Engineer: The target is an ECF subfamily RNA polymerase sigma-70 factor from Allokutzneria: MTDDADFTASMTRYRPTVLAIARSITGNPDDAEDAVQAAYLRAWRKRAQLSAPEAIGCWLSTIVRRECYALLRAKKKWTEAPEEFRRPACDPAEVVTAGEALGRLRRAFSRLPRTDQLVWYLKVHKEFRHREIATIVHSSEGAVGARLHRMRIALREALT

The starting design is a 64-residue minibinder: SEIEKKVREIVKSVKKAESEEEVDRLFREFKKEVYALGDDDAEEVILLTYALVIIIWERLLRRR

A model of the two together, with the target as the first chain:
């Protein structure tokens, strides 16, 4: 980073991205906000450790993920999810349509590895190119593409 | 709900789409509208609706 203004601008630009990562890990908007704020304070304090400006996205993502996992460990039982019970369908006139399709997709998506869920999120919400996603998840562009392809197949099968 | 209505709307629009670029535009508009609703489920719905939109578009491409 050439100066603090450039670093601050980068942190601002990446905030929506890292907040999305935090929401995907914590499953709770308030926890995600807390984790991102803690991570950004830590990132600011450690900004001299960032030697390559182009690495800021990966670096911030790493710090945010660490804060999210620290928060989840502190809350106990984060790995023991509540039993997943769907609310009963209230309206039989709801067609085998968007609502039922989303329910099937939700179940299939939840069974994907967390890394795959993050890749999907970055593609969908941030419109990152495969190369950018690869940097964030510490993988290759080709591996990201293959993951997205397999996820599309798995999600398509959930609708058949 | 208002989110379900938005989902049905984008599904109808994608079925009429003429290009992948139009599908991308429709989905970006959908994200903006769903976020504006402020519903706690917005991010999840957006993630899942992307899969639905892509699957619909792929079926249309096979017909063309």
């Amino acid at each position: 980073m050439t100066d603090d203004a450039d670093f601050t601008a980068s942190m601002t630009r990446y905030r929506p991205t890292v907040l999305a990562i935090a929401r995907s890990i914590t499953g709770n908007p308030d926890d995600a906000e807390d984790a991102v704020q803690a991570a950004y304070l830590r990132a600011w304090r450690k900004r001299a450790q960032l030697s390559a400006p182009e690495a800021i996205g990966c670096w911030l993502s790493t710090i945010v993920r660490r804060e999210c996992y620290a928060l989840l460990r502190a809350k106990k039982k984060w790995t023991e999810a509540p039993e997943e019970f769907r609310r009963p369908a209230c309206d039989p006139a709801e067609v085998v349509t968007a609502g039922e399709a989303l329910g099937r997709l939700r179940r299939a998506f939840s069974r994907l590895p967390r890394t795959d869920q993050l890749v999907w999120y970055l593609k969908v919400h941030k419109e990152f190119r495969h190369r950018e996603i690869a940097t964030i998840v510490h993988s290759s562009e080709g591996a990201v593409g293959a993951r997205l392809h397999r996820m599309r197949i798995a999600l398509r099968e959930a609708l058949t | 709900s208002e989110i379900e209505k938005k989902v049905r709307e984008i599904v109808k629009s994608v079925k009429k789409a003429e290009s992948e670029e139009e599908v991308d535009r429709l989905f970006r508009e959908f994200k903006k509208e769903v976020y504006a609703l402020g519903d706690d489920d917005a991010e999840e719905v957006i993630l899942l609706t992307y899969a639905l939109v892509i699957i619909i578009w792929e079926r249309l491409l096979r017909r063309r």

How does it sit?

Analyst: Every structure and binding effect here is computed, not measured in a laboratory. The binder lays its third helix against the target's helices. Its Leu47, Leu48, Tyr50 and Ala51 cover a hydrophobic patch that includes target Leu105, Phe109, Trp120 and Val124. On either side, binder Glu44 pairs with target Arg106, and binder Glu58 with target Arg152 and Arg156.

Engineer: Suppose someone swaps F27Y/E43L/T49N/I55V into the binder. Is that an upgrade?

Analyst: Binder Phe27 touches target Val124, Glu43 meets target His125, Thr49 grazes target Leu102, and Ile55 rests against target Arg156 and Leu159. The prediction is a large downgrade. No reliable placement emerges, so contacts cannot single out a cause.

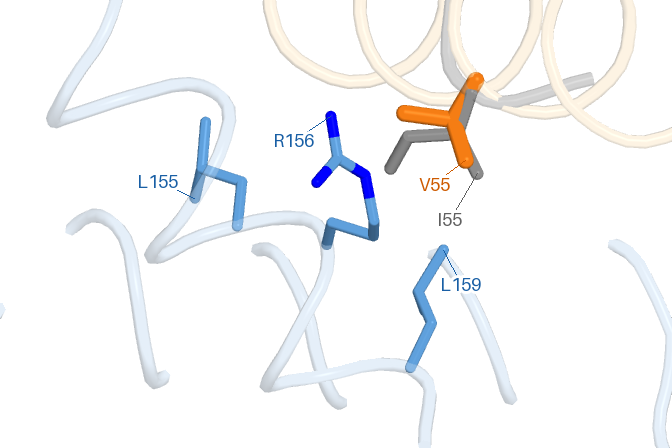
I55V near target Leu155, Arg156 and Leu159, with the old side chain gray, the new one orange and target residues blue. In every panel, a dashed line is a polar contact in that particular model; the text goes by what most predictions agree on, which may be fewer bonds.

Engineer: Does E43W/Y50H make the association less stable?

Analyst: Binder Glu43 hydrogen-bonds through its backbone to target His125, and Tyr50 covers target Trp120 and Val124. Yes, predicted stability falls, and the arrangement is uncertain. The smaller, more polar histidine may cover that patch poorly.

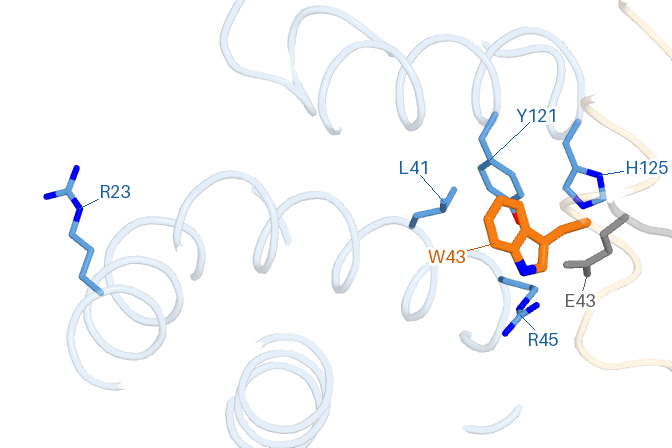
E43W with target residues including Tyr121 and His125.

Engineer: How does Y35L/L47I bind compared with the start?

Analyst: Binder Tyr35 hydrogen-bonds to target His125, while Leu47 nestles among target Phe109, Trp120, Tyr121, Val124 and His125. This candidate is predicted to bind more tightly and becomes the current lead. Ile47 keeps all those neighbors except target His125, which Leu35 touches and whose backbone now bonds to binder Lys31. That bond may offset those lost from binder Tyr35 and Glu43.

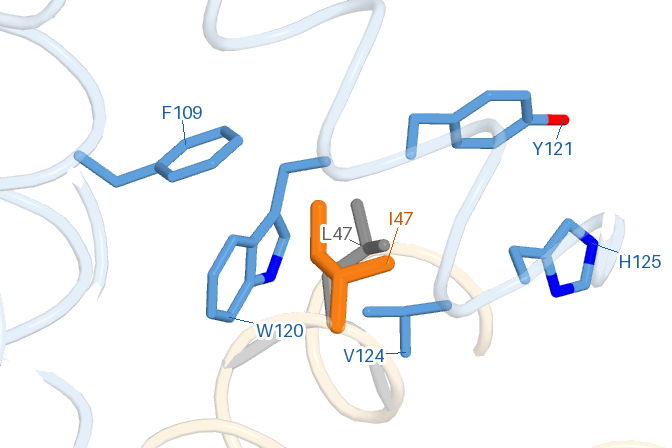
L47I amid target Phe109, Trp120, Tyr121, Val124 and His125.

Engineer: How does L35M/L48V/Y50R/L52V fare against the current lead?

Analyst: Binder Leu35 touches target His125, Leu48 meets target Leu105, Arg106 and Phe109, Tyr50 covers target Trp120 and Val124, and Leu52 contacts target Ala101 and Leu105. It fares far worse in the model, with no dependable pose. Shortening two leucines and putting charge on a hydrophobic surface probably undermines packing.

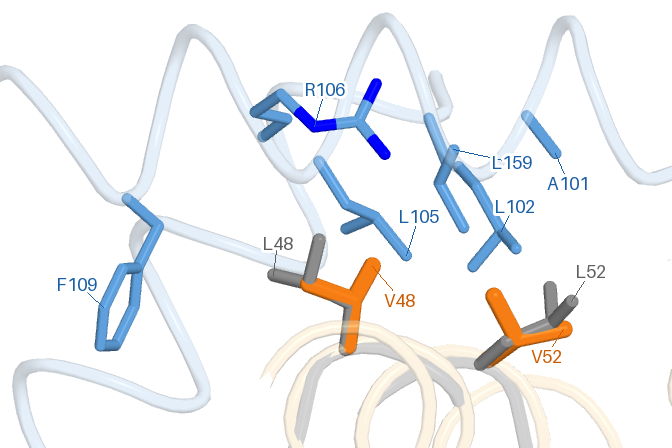
L48V/L52V near target Ala101, Leu105, Arg106 and Phe109.

Engineer: Does K15R/E43K/I47L/L52Y weaken or strengthen binding?

Analyst: Binder Lys15 has no lasting contact, Glu43 bonds to target His125, Ile47 occupies the aromatic patch, and Leu52 touches target Ala101 and Leu105. Predicted binding strengthens, and all four swaps carry forward. Tyr52 additionally reaches target Ala98, Leu102 and Leu159, while Leu47 and the Lys43 backbone engage target His125. Tyrosine's broader coverage may help, though its effect is not isolated.

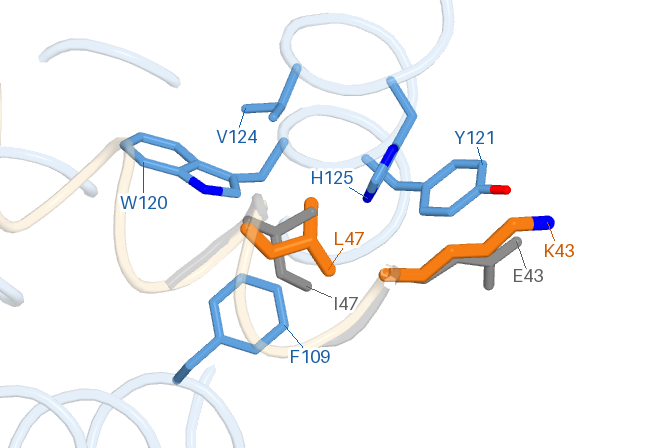
I47L/E43K beside target Trp120, Tyr121, Val124 and His125.

Engineer: Would R8E/L48W/I54V be an upgrade?

Analyst: Binder Arg8 lacks a steady partner, Leu48 sits against target Leu105, Arg106 and Phe109, and Ile54 brushes target Arg152. No, a large downgrade is predicted. The binder has no clear placement; tryptophan may be too bulky for Leu48's space.

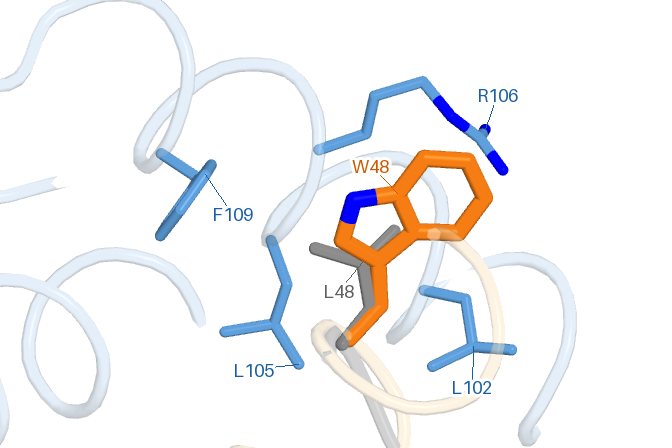
L48W near target Leu102, Leu105, Arg106 and Phe109.

Engineer: Does I46V/A51E destabilize the complex?

Analyst: Binder Ile46 touches target His125, and Ala51 faces target Leu105 and Trp120. Yes, the modelled association is much less stable, without a settled pose. Burying a carboxylate among hydrophobic groups is the likely cost.

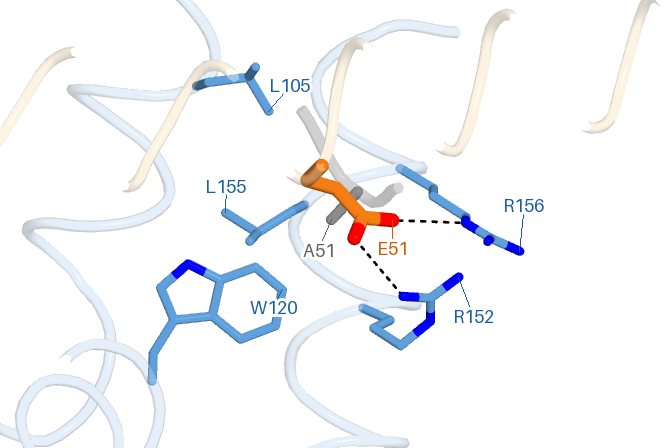
A51E near target Leu105, Trp120 and Leu155.

Engineer: How does R8A/I46V/I54L bind relative to the current lead?

Analyst: Binder Arg8 has no regular contact, Ile46 meets target His125, and Ile54 just reaches target Arg152. Tighter binding is predicted, making this the current lead. Val46 keeps its contact, Leu54 settles against target Arg152, and binder Tyr52 gains target Ala93. Leucine's shape may fit better. Valine's presence here also points to A51E as the previous candidate's problem.

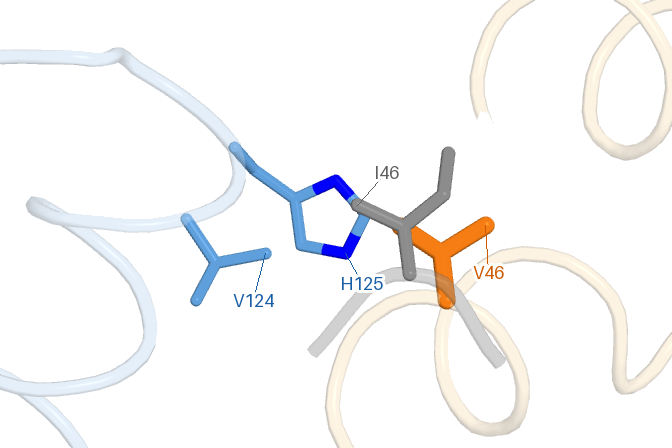
I46V beside target Val124 and His125.

Engineer: Briefly, how does L47A/A51Q/L54M fare?

Analyst: Binder Leu47 fills the aromatic patch, Ala51 touches target Trp120 and Leu155, and Leu54 meets target Arg152. It is expected to fare far worse, and its position is unresolved. Alanine probably leaves a cavity while glutamine crowds a tight spot.

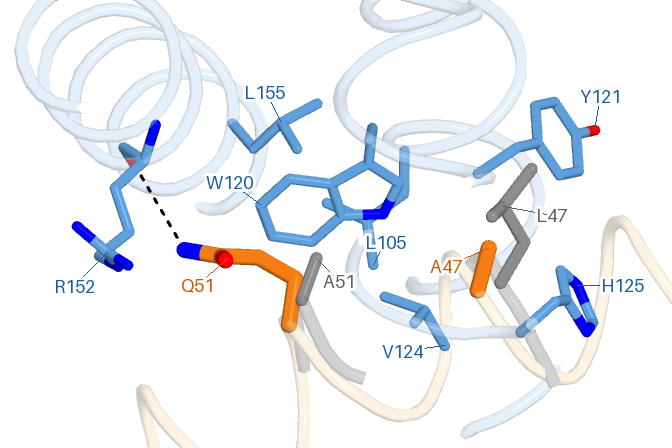
L47A/A51Q near target Trp120, Tyr121, Val124 and Leu155.

Engineer: Does L48A/Y52K/L54W strengthen or weaken binding?

Analyst: Binder Leu48 and Tyr52 cover the surface around target Leu105, and Leu54 leans on target Arg152. Computed binding weakens greatly, leaving no trustworthy pose. Lost hydrophobic coverage is a plausible cause, though the added tryptophan could also interfere.

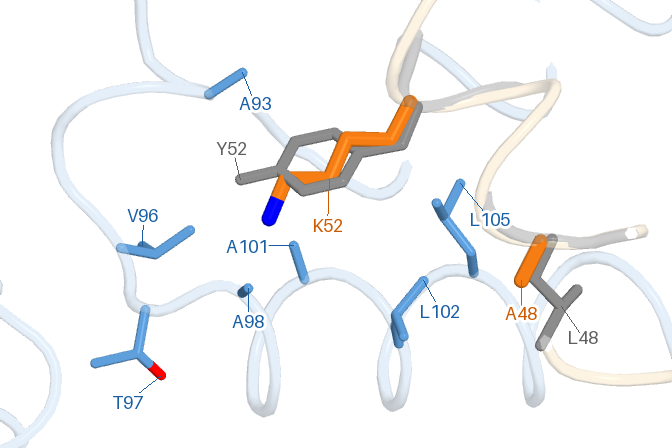
Y52K/L48A near target Ala98, Ala101, Leu102 and Leu105.

Engineer: Suppose E44R/R62M goes in. Is that an upgrade?

Analyst: Binder Glu44 forms a salt bridge with target Arg106, while Arg62 has no steady partner. No, it is a predicted downgrade. Met62 makes no lasting contact, and Arg44 puts positive charge beside target Arg106, probably turning attraction into repulsion.

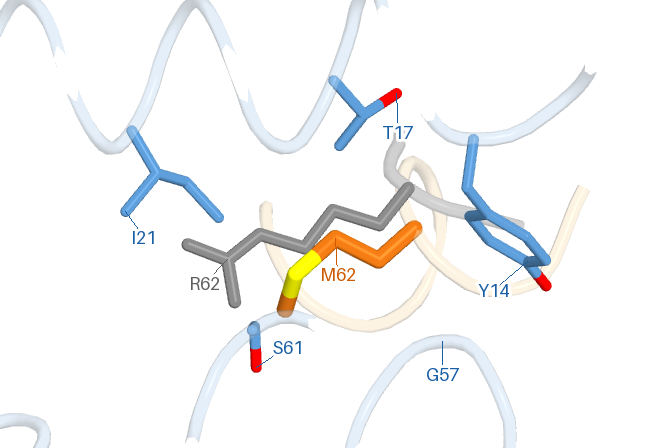
R62M with target Tyr14, Thr17 and Ile21.

Engineer: Is the association less stable with L47Y/A51K?

Analyst: Binder Leu47 and Ala51 both touch target Trp120, at the center of the interface. Yes, predicted stability drops sharply. No convincing arrangement appears, perhaps because both replacements are larger and lysine would bury a charge.

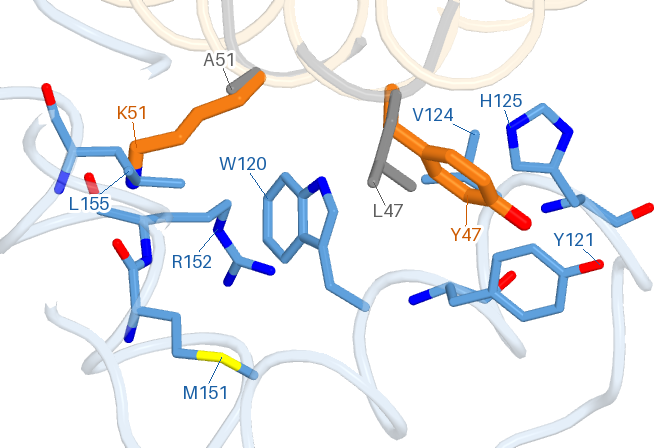
L47Y/A51K near target Trp120, Tyr121, Arg152 and Leu155.

Engineer: How does binding with I10V/I56T compare?

Analyst: Binder Ile10 has no persistent target contact, and Ile56 touches target Ala93. Modelled binding is tighter, so this becomes the current lead. Neither new residue holds a contact. Elsewhere, binder Glu4, Val7 and Ile55 gain target Gly99, Ala98 and Leu155 respectively, while Tyr52 loses target Ala93 and Ala98. A subtle reseating may explain the gain.

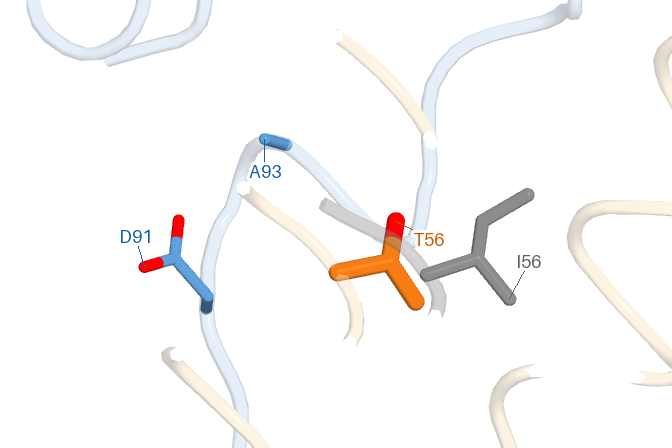
I56T near target Asp91 and Ala93.

Engineer: How does I3L/K12R fare?

Analyst: Neither binder Ile3 nor Lys12 steadily touches the target. It fares about equally in the prediction, and the current lead stays. The replacements also lack partners, consistent with conservative swaps outside the interface.

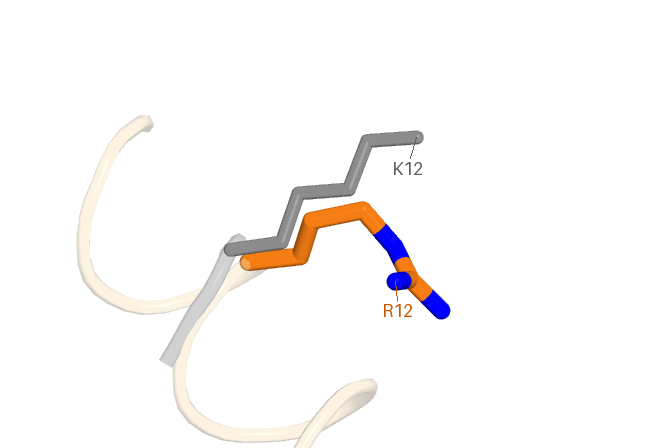
K12R, with no target residue close enough to draw.

Engineer: Does R15Y/V46I weaken or strengthen binding?

Analyst: Binder Arg15 lies against target Glu94, and Val46 against target His125. Predicted binding weakens. Ile46 retains its contact, while Tyr15 meets target Pro92 instead. Losing positive charge near an acidic residue may contribute.

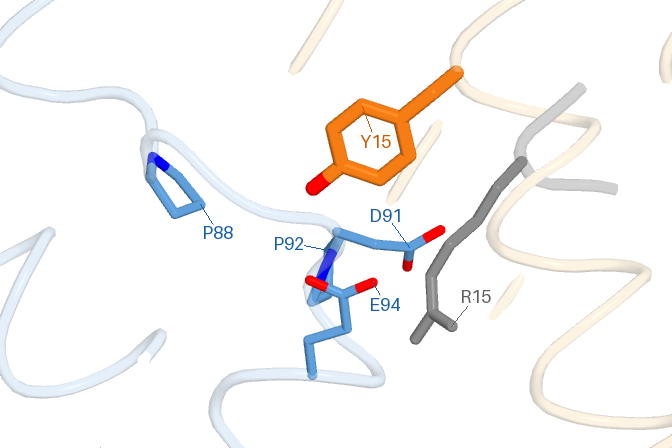
R15Y near target Pro88, Asp91, Pro92 and Glu94.

Engineer: Would swapping in E58P/R59N be an upgrade?

Analyst: Binder Glu58 forms salt bridges with target Arg152 and Arg156, and Arg59 with target Asp91. No, the computed downgrade is large. Those bridges vanish and the binder shifts. Proline may also distort the helix, since it cannot donate a backbone hydrogen bond.

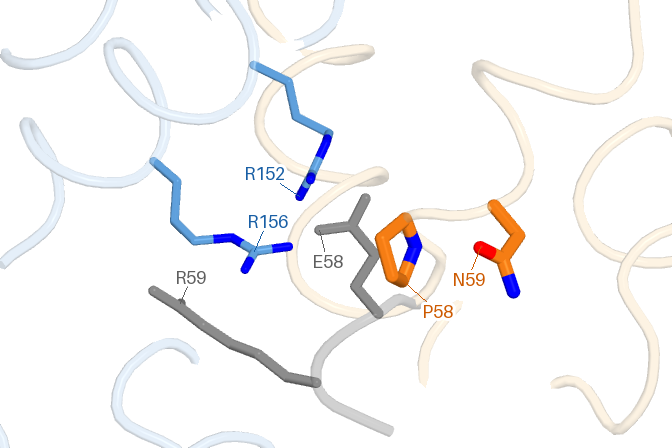
R59N/E58P near target Arg152 and Arg156.

Engineer: Does R15I/R63Y reduce the complex's stability?

Analyst: Both binder arginines meet target Glu94, Arg63 through a salt bridge. Yes, the association is expected to be less stable. Neither replacement keeps a steady contact and the pose moves, suggesting that these positive charges help position the binder.

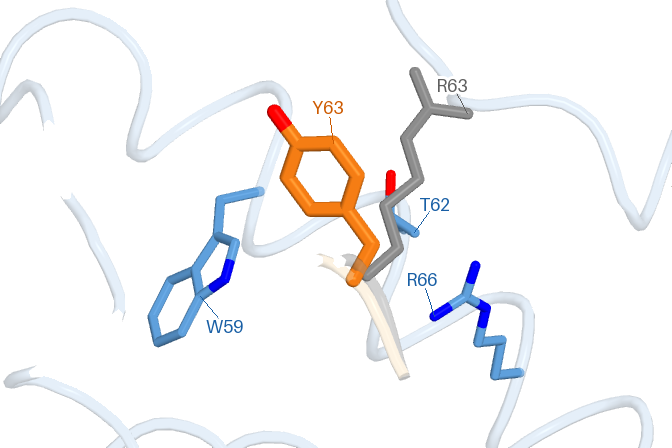
R63Y with target Trp59, Thr62 and Arg66.

Engineer: How does A51I/R63M bind compared with the current lead?

Analyst: Binder Ala51 fits against target Trp120 and Leu155, and Arg63 pairs with target Glu94. It is predicted to bind more weakly. Ile51 adds target Phe109, but binder Leu47 loses its backbone bond to target Trp120 and its contact with target Val124. Met63 only skims target Asp91. Crowding and the lost salt bridge could both matter.

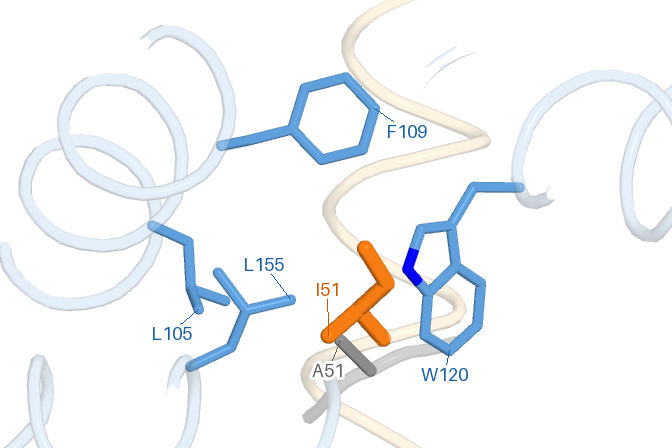
A51I amid target Leu105, Phe109, Trp120 and Leu155.

Engineer: Which design comes out best overall?

Analyst: The current lead, carrying R8A/I10V/K15R/Y35L/E43K/I46V/L52Y/I54L/I56T, is predicted to bind far better than the start, with a confidently modelled interface. Its sequence is: SEIEKKVAEVVKSVRKAESEEEVDRLFREFKKEVLALGDDDAKEVVLLTYAYVLITWERLLRRR

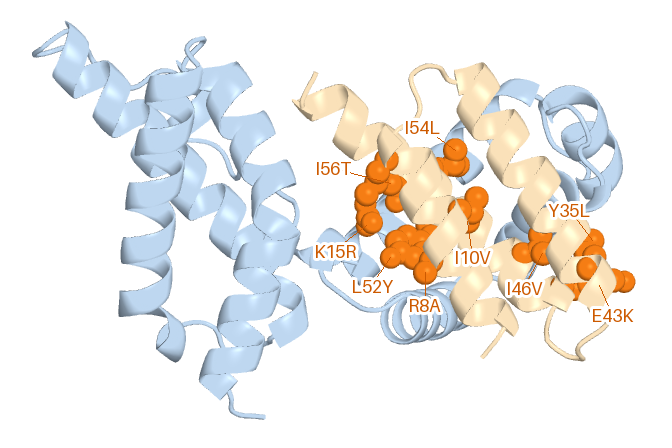
The final complex, with the target pale blue, the binder pale orange and side chains that differ from the start as orange spheres.

Engineer: What does this target want from a binder?

Analyst: The predictions favor a helix with a closely fitted hydrophobic face, although grouped swaps leave individual contributions uncertain. On the binder, that means leucine or isoleucine at 47, leucine at 48 and a small alanine at 51, over target Leu105, Phe109 and Trp120. Binder Tyr50, Tyr52, Leu54 and Ile55 extend that surface.

Around it, they favor complementary charges: binder Glu44 for target Arg106, Glu58 for target Arg152 and Arg156, Lys31 for target Glu127, and arginines at 15, 59 and 63 for target Asp91 and Glu94. They argue against bulk or charge at binder position 51, resizing Leu48, putting charges in the hydrophobic face, breaking the surrounding salt bridges, and placing proline in the binding helix.